Student: The target is a DUF3658 domain-containing protein from Gammaproteobacteria.

Target sequence: MDEAPIPNPPLSARERSLLAKLSSAELEAIDSAVLSCTHSRWRKAAMVVSLSMETLSQQYPEFSDVFYAERVRALVGSGKLESQGNLAYMRFSEVRQTHEA

Starting minibinder sequence: MTLKEKARAIRIEFERTVDAGAPFSRELYNKAKELIKNPKLAKEDRFTLEYVIGEMEDFFAAEAAAQ

In silico complex, binder last:
């Protein structure tokens, strides 16, 4: 009997407040840093989150793995990343940079 | 080596093992299990160690089931 995957929890109230206070430029800089943690080969979403935290934790110590997982989902939604698997489960989904058409 | 440097070294070896398609070593797993006991780890390093430990445990469990 395997444990069922646990989906990402929702953002905390504090993280929602901090996100709401970010300028467009700040959010773009965060998303750019997250993109720098991806490449053209498939990479587990959890590894992208790990690298994003390593890259950004000094500047944004209040943001958790859940926040960066949400940024990954947003980048997939906007077409900057491709995904496979269910992004609600970061150990069981993968992303890669979208190839130029 | 600092705690951060040790955690980074474990992640790098983990990624190299995955990229090579090689089995995970028990030495790498043991290093991760010992390091994660340290309460002074930064939250990002704890997240990383939890992730790589979980992956290696899943690998060892699958390996045992196949034998």

Tutor: Every structure and outcome here is a computed prediction, with no experiment to confirm it.

Student: If you try Y51F/E55D in the binder, what do you anticipate for binding?

Tutor: A large predicted improvement, making this the running best. Both edits lie in helix 3. Without its hydroxyl, the ring at 51 still rests against the target's A46, M47 and R91, and adds K44 and S50. The shorter D55 keeps the salt bridge to target R91 and gains another to K44. A nonpolar ring beside a short acid seems to suit this partly greasy, partly basic patch, though neither edit can take sole credit.

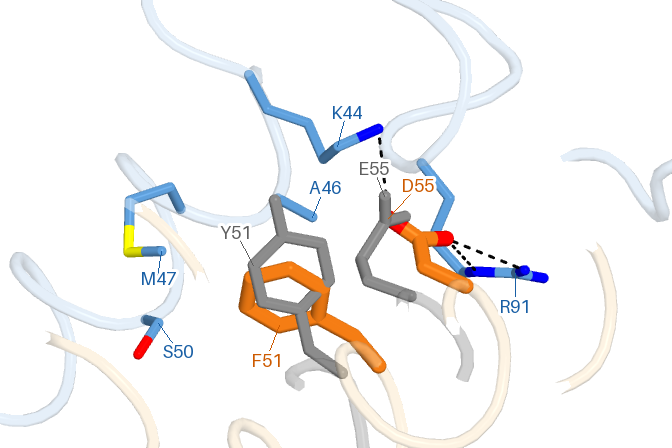
Y51F/E55D beside target K44, A46, M47, S50 and R91, with old side chains gray, new ones orange and target residues blue. Dashes in these pictures mark polar contacts in a single prediction; the description keeps to bonds found in a majority of the models.

Student: With K4R/D19N/S25T added, would the binder hold the target more firmly?

Tutor: Yes, more firmly in the prediction, and these edits carry forward. In helix 1, R4 reaches target E54, where lysine has no steady contact, while N19 gives up the salt bridge to target R41. Loop position 25 stays off the interface. The binder's R11 also gains a hydrogen bond to target S50, so the new contacts may outweigh the lost bridge.

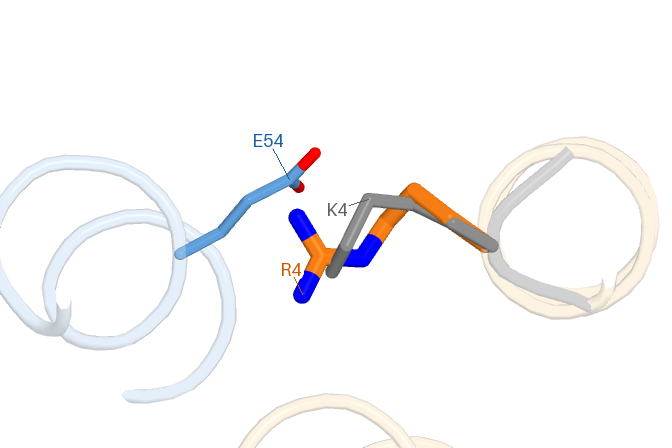
K4R beside target E54.

Student: Is binding lost with R8K/D55N?

Tutor: Yes, predicted binding declines sharply, so the running best stands. There, R8 pairs with target E54, and D55 with target K44 and R91. The variant cannot be placed reliably, leaving its contacts unknown. Lysine's shorter reach, asparagine's lack of charge, or both could be responsible.

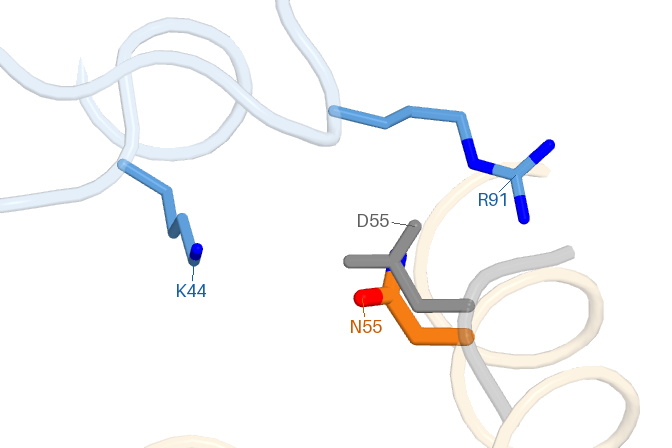
D55N beside target K44 and R91.

Student: Does the R11K/E15K/D55E variant bind more tightly than the running best?

Tutor: No, it is predicted to bind far less tightly, with no dependable pose. In the running best, R11 touches target M47 and L51 and bonds to S50 and E54, a network lysine may struggle to keep. E15K puts a positive charge where an acid pairs with target R43, and D55E lengthens the acid serving target K44 and R91. Any of these could hurt.

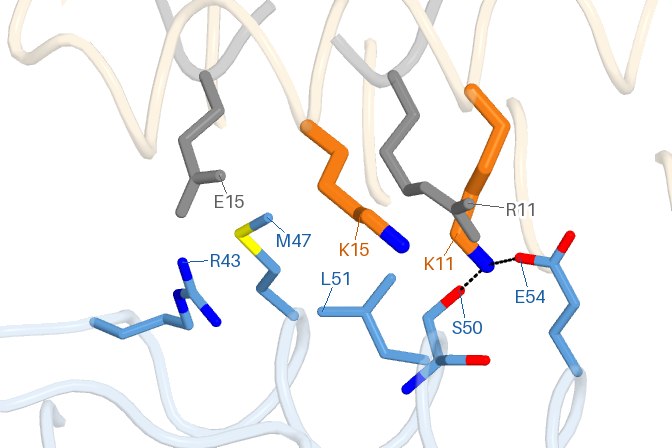
R11K/E15K beside target R43, M47, S50, L51 and E54.

Student: Would you expect K43L/D55E to destabilise the complex?

Tutor: Yes, the modelled complex is greatly destabilised, and its arrangement is uncertain. K43 in helix 3 donates hydrogen bonds to the backbone of target P61 and F63, which leucine's side chain cannot do. A longer acid at 55 might also fit target K44 and R91 poorly, but the effects cannot be separated.

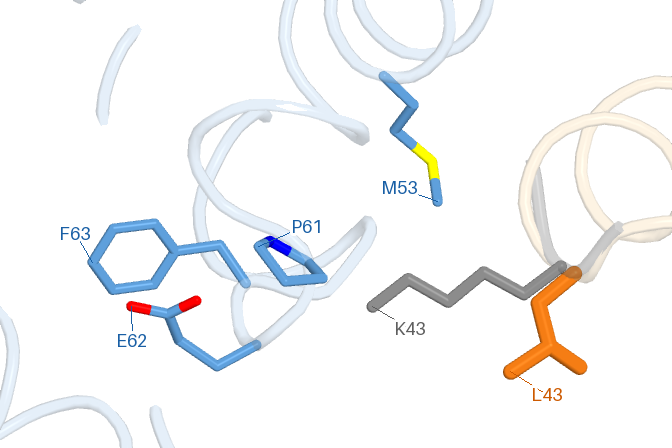
K43L, laid onto the earlier design's pose, near target M53, P61, E62 and F63.

Student: What do you anticipate from D58E alone?

Tutor: A large decline in predicted binding. D58 in helix 3 forms a salt bridge with target R91. Glutamate keeps it and also touches target F92, so the contacts don't explain the drop. Perhaps the extra methylene makes the pairing awkward.

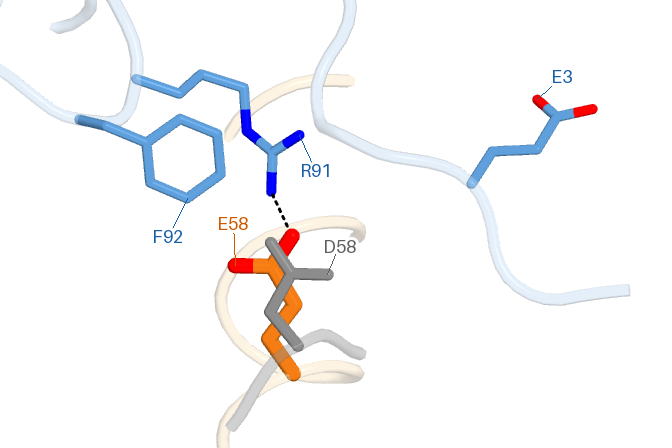
D58E beside target E3, R91 and F92.

Student: Would N19E/A64E give a firmer hold?

Tutor: No, the predicted hold is less firm. E19 restores a salt bridge to target R41, which N19 only grazes, and position 64 in helix 3 has no lasting contact either way. Meanwhile, binder R11 loses its hydrogen bond to target S50. That bond is also absent with D19, so an acid here may shift helix 1 unfavorably, though A64E could contribute.

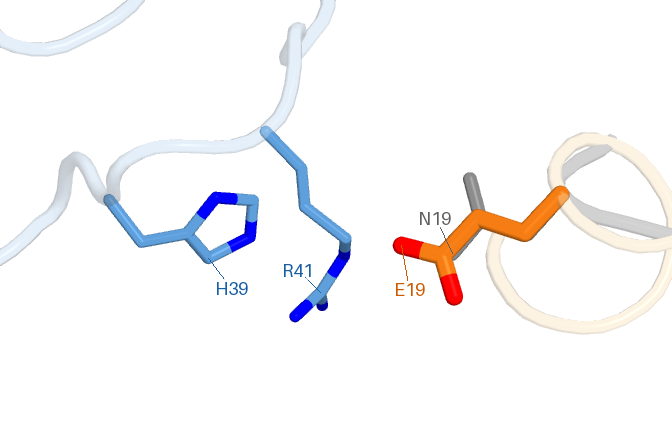
N19E beside target H39 and R41.

Student: Is binding lost with T17I?

Tutor: No, predicted binding is about the same, and the edit is not kept. Neither threonine nor isoleucine at this helix 1 position steadily touches the target, which probably explains the indifference.

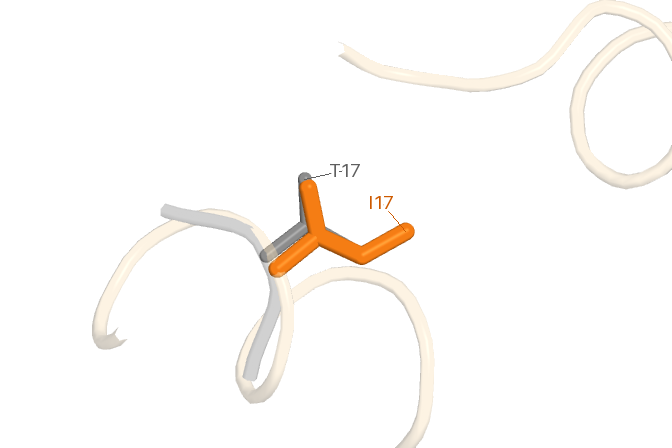
T17I, with no target residue close enough to draw.

Student: Does F47Y/F51Y/D55A bind more tightly than the running best?

Tutor: No, far less tightly by prediction, and its placement is unresolved. The binder's F47 lies against target V49, S50, M53, D65 and M90, where an added hydroxyl may be costly to bury. F51Y brings back the starting tyrosine, and alanine at 55 cannot pair with target K44 or R91. Each edit's share is unknown.

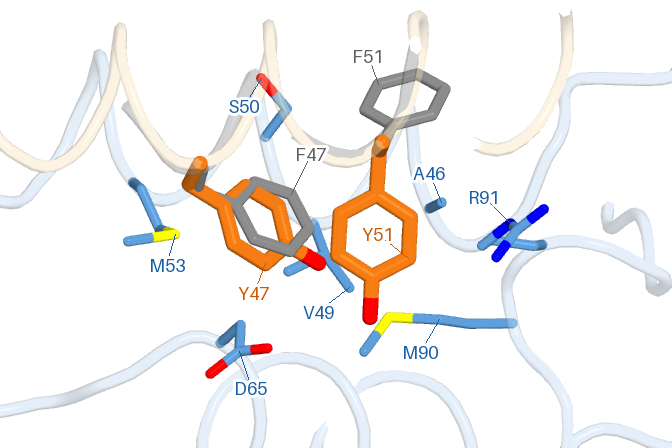
F47Y/F51Y among target A46, V49, S50, M53, D65, M90 and R91.

Student: Would you expect N19I/K43L/F47L to destabilise the complex?

Tutor: Yes, the predicted destabilisation is severe, and no trustworthy pose emerges. N19 has little contact to lose. The likelier causes are L43, which cannot bond to the target's loop backbone, and L47, which offers the patch around target M53 less surface than a phenyl ring.

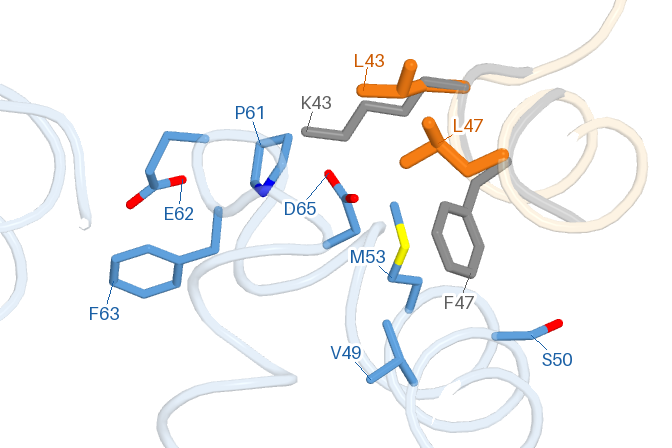
K43L/F47L, laid onto the earlier design's pose, near target V49, S50, M53, P61, F63 and D65.

Student: If you try E15F, what happens to binding?

Tutor: It is predicted to fall steeply. E15 in helix 1 pairs with target R43 while lying against M47. Phenylalanine could in principle suit methionine, but it is bulky and cannot form the salt bridge. That explanation is an inference, since the variant has no reliable bound structure.

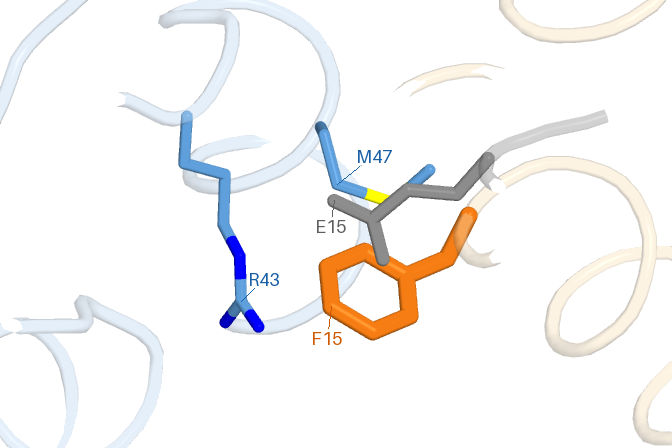
E15F beside target R43 and M47.

Student: With D58S, would the binder hold on more firmly?

Tutor: No, less firmly in the prediction. Serine trades the salt bridge to target R91 for a hydrogen bond. It costs less than glutamate does, suggesting that a short side chain matters here as well as charge. Aspartate supplies both, and stays.

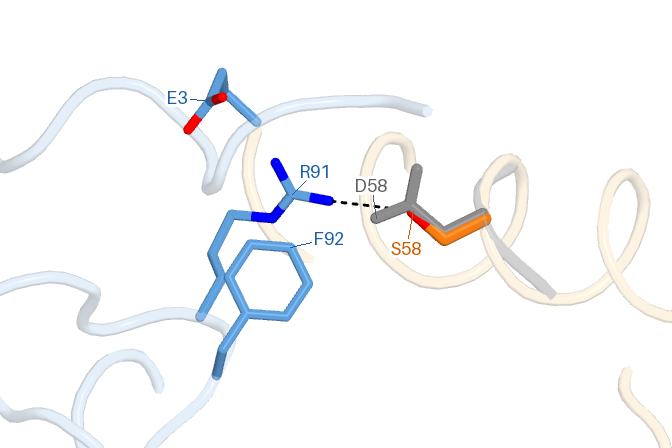
D58S beside target E3, R91 and F92.

Student: Is binding lost with E50R?

Tutor: No, predicted binding improves, and this becomes the running best. Neither residue at this helix 3 position makes a persistent target contact, so the contacts don't explain the gain. The charge reversal might act through longer-range electrostatics or within the binder itself.

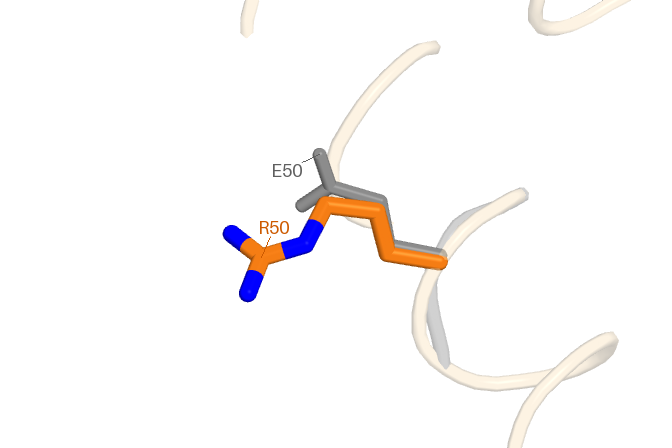
E50R, with no target residue close enough to draw.

Student: Does the E15Y variant bind more tightly than this running best?

Tutor: No, it is expected to bind far less tightly, and its contacts cannot be assigned. Tyrosine has a hydroxyl but lacks glutamate's charge for target R43. Together with E15F, this suggests that a large aromatic ring is a poor substitute for the acid, even beside target M47.

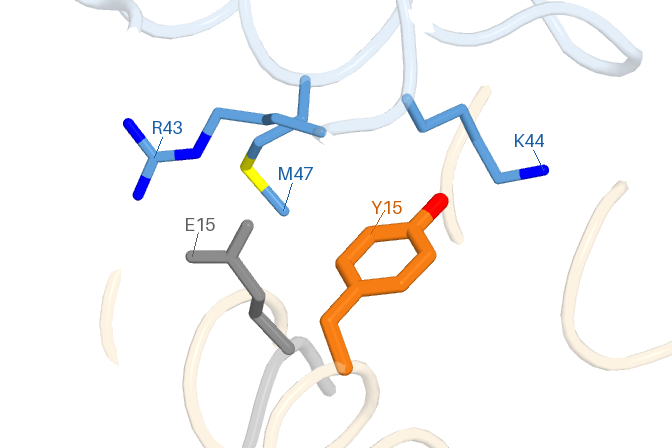
E15Y, laid onto the earlier design's pose, near target R43, K44 and M47.

Student: Would you expect R4E to destabilise the complex?

Tutor: Yes, the computed complex is much less stable, with no clear binding arrangement. R4 rests against target E54, so the edit would bring like charges together. Repulsion would explain why glutamate fares badly while the starting lysine is tolerated without a steady contact.

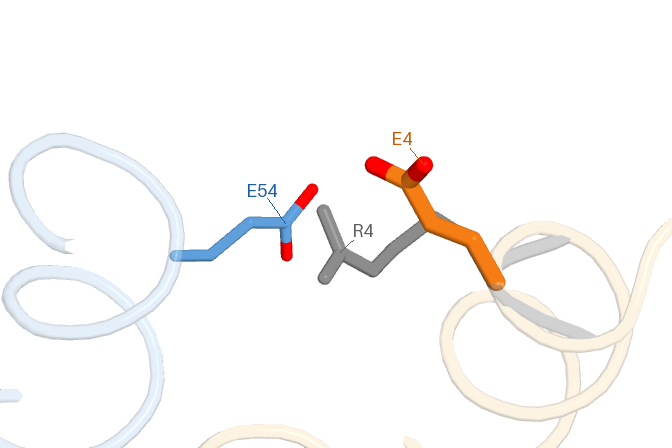
R4E, laid onto the earlier design's pose, near target E54.

Student: What do you anticipate from E15F/K43S?

Tutor: A large predicted decline, without a credible pose. The variant removes the acid that pairs with target R43, and serine is probably too short to reach the backbone of target P61 and F63. E15F is already very damaging alone, so this says little about K43S.

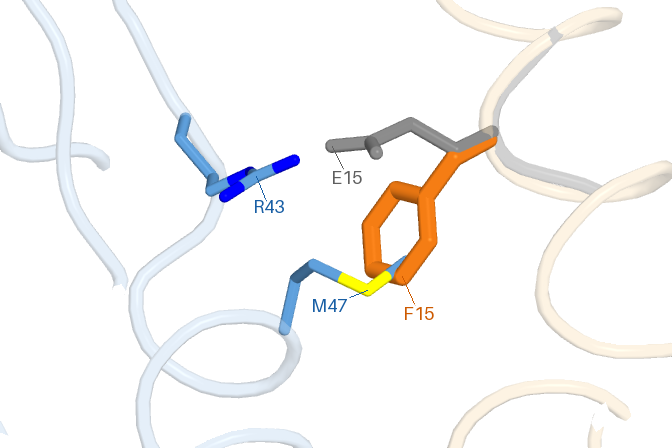
E15F, laid onto the earlier design's pose, near target R43 and M47.

Student: Which design is best overall?

Tutor: The one carrying K4R/D19N/S25T/E50R/Y51F/E55D. It is predicted to bind far better than the start, with a confidently modelled interface.

Final sequence: MTLREKARAIRIEFERTVNAGAPFTRELYNKAKELIKNPKLAKEDRFTLRFVIGDMEDFFAAEAAAQ

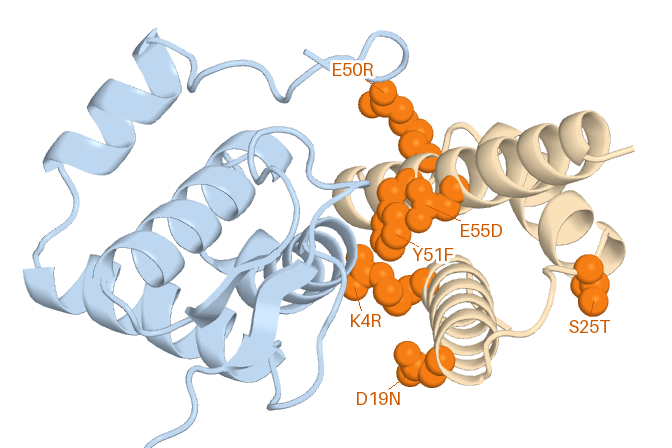
The whole final complex, with the target pale blue, the binder pale orange and side chains that differ from the start as orange spheres.

Student: What does this target want from a binder?

Tutor: The predictions favor a nonpolar centre bordered by matched charges. Binder F14, F47 and F51 cover the surface around target M47, V49 and M53. Arginines at 4, 8 and 11 gather around target E54, E15 meets target R43, and the short acids D55 and D58 engage target R91, with D55 also reaching K44. Hydrogen bonds run from binder K43 to the target's loop backbone, E44 to target S57, T48 to target S50, and the G54 backbone to target R91. Arginine is also favored over glutamate at binder position 50, for reasons unclear.

In the binder, the predictions argue against an acid at 4, an aromatic ring at 15, and lengthening or neutralising D58. Replacing R8, R11, K43, F47, F51 or D55, or returning an acid to 19, also looks risky, though that evidence comes only from combined edits.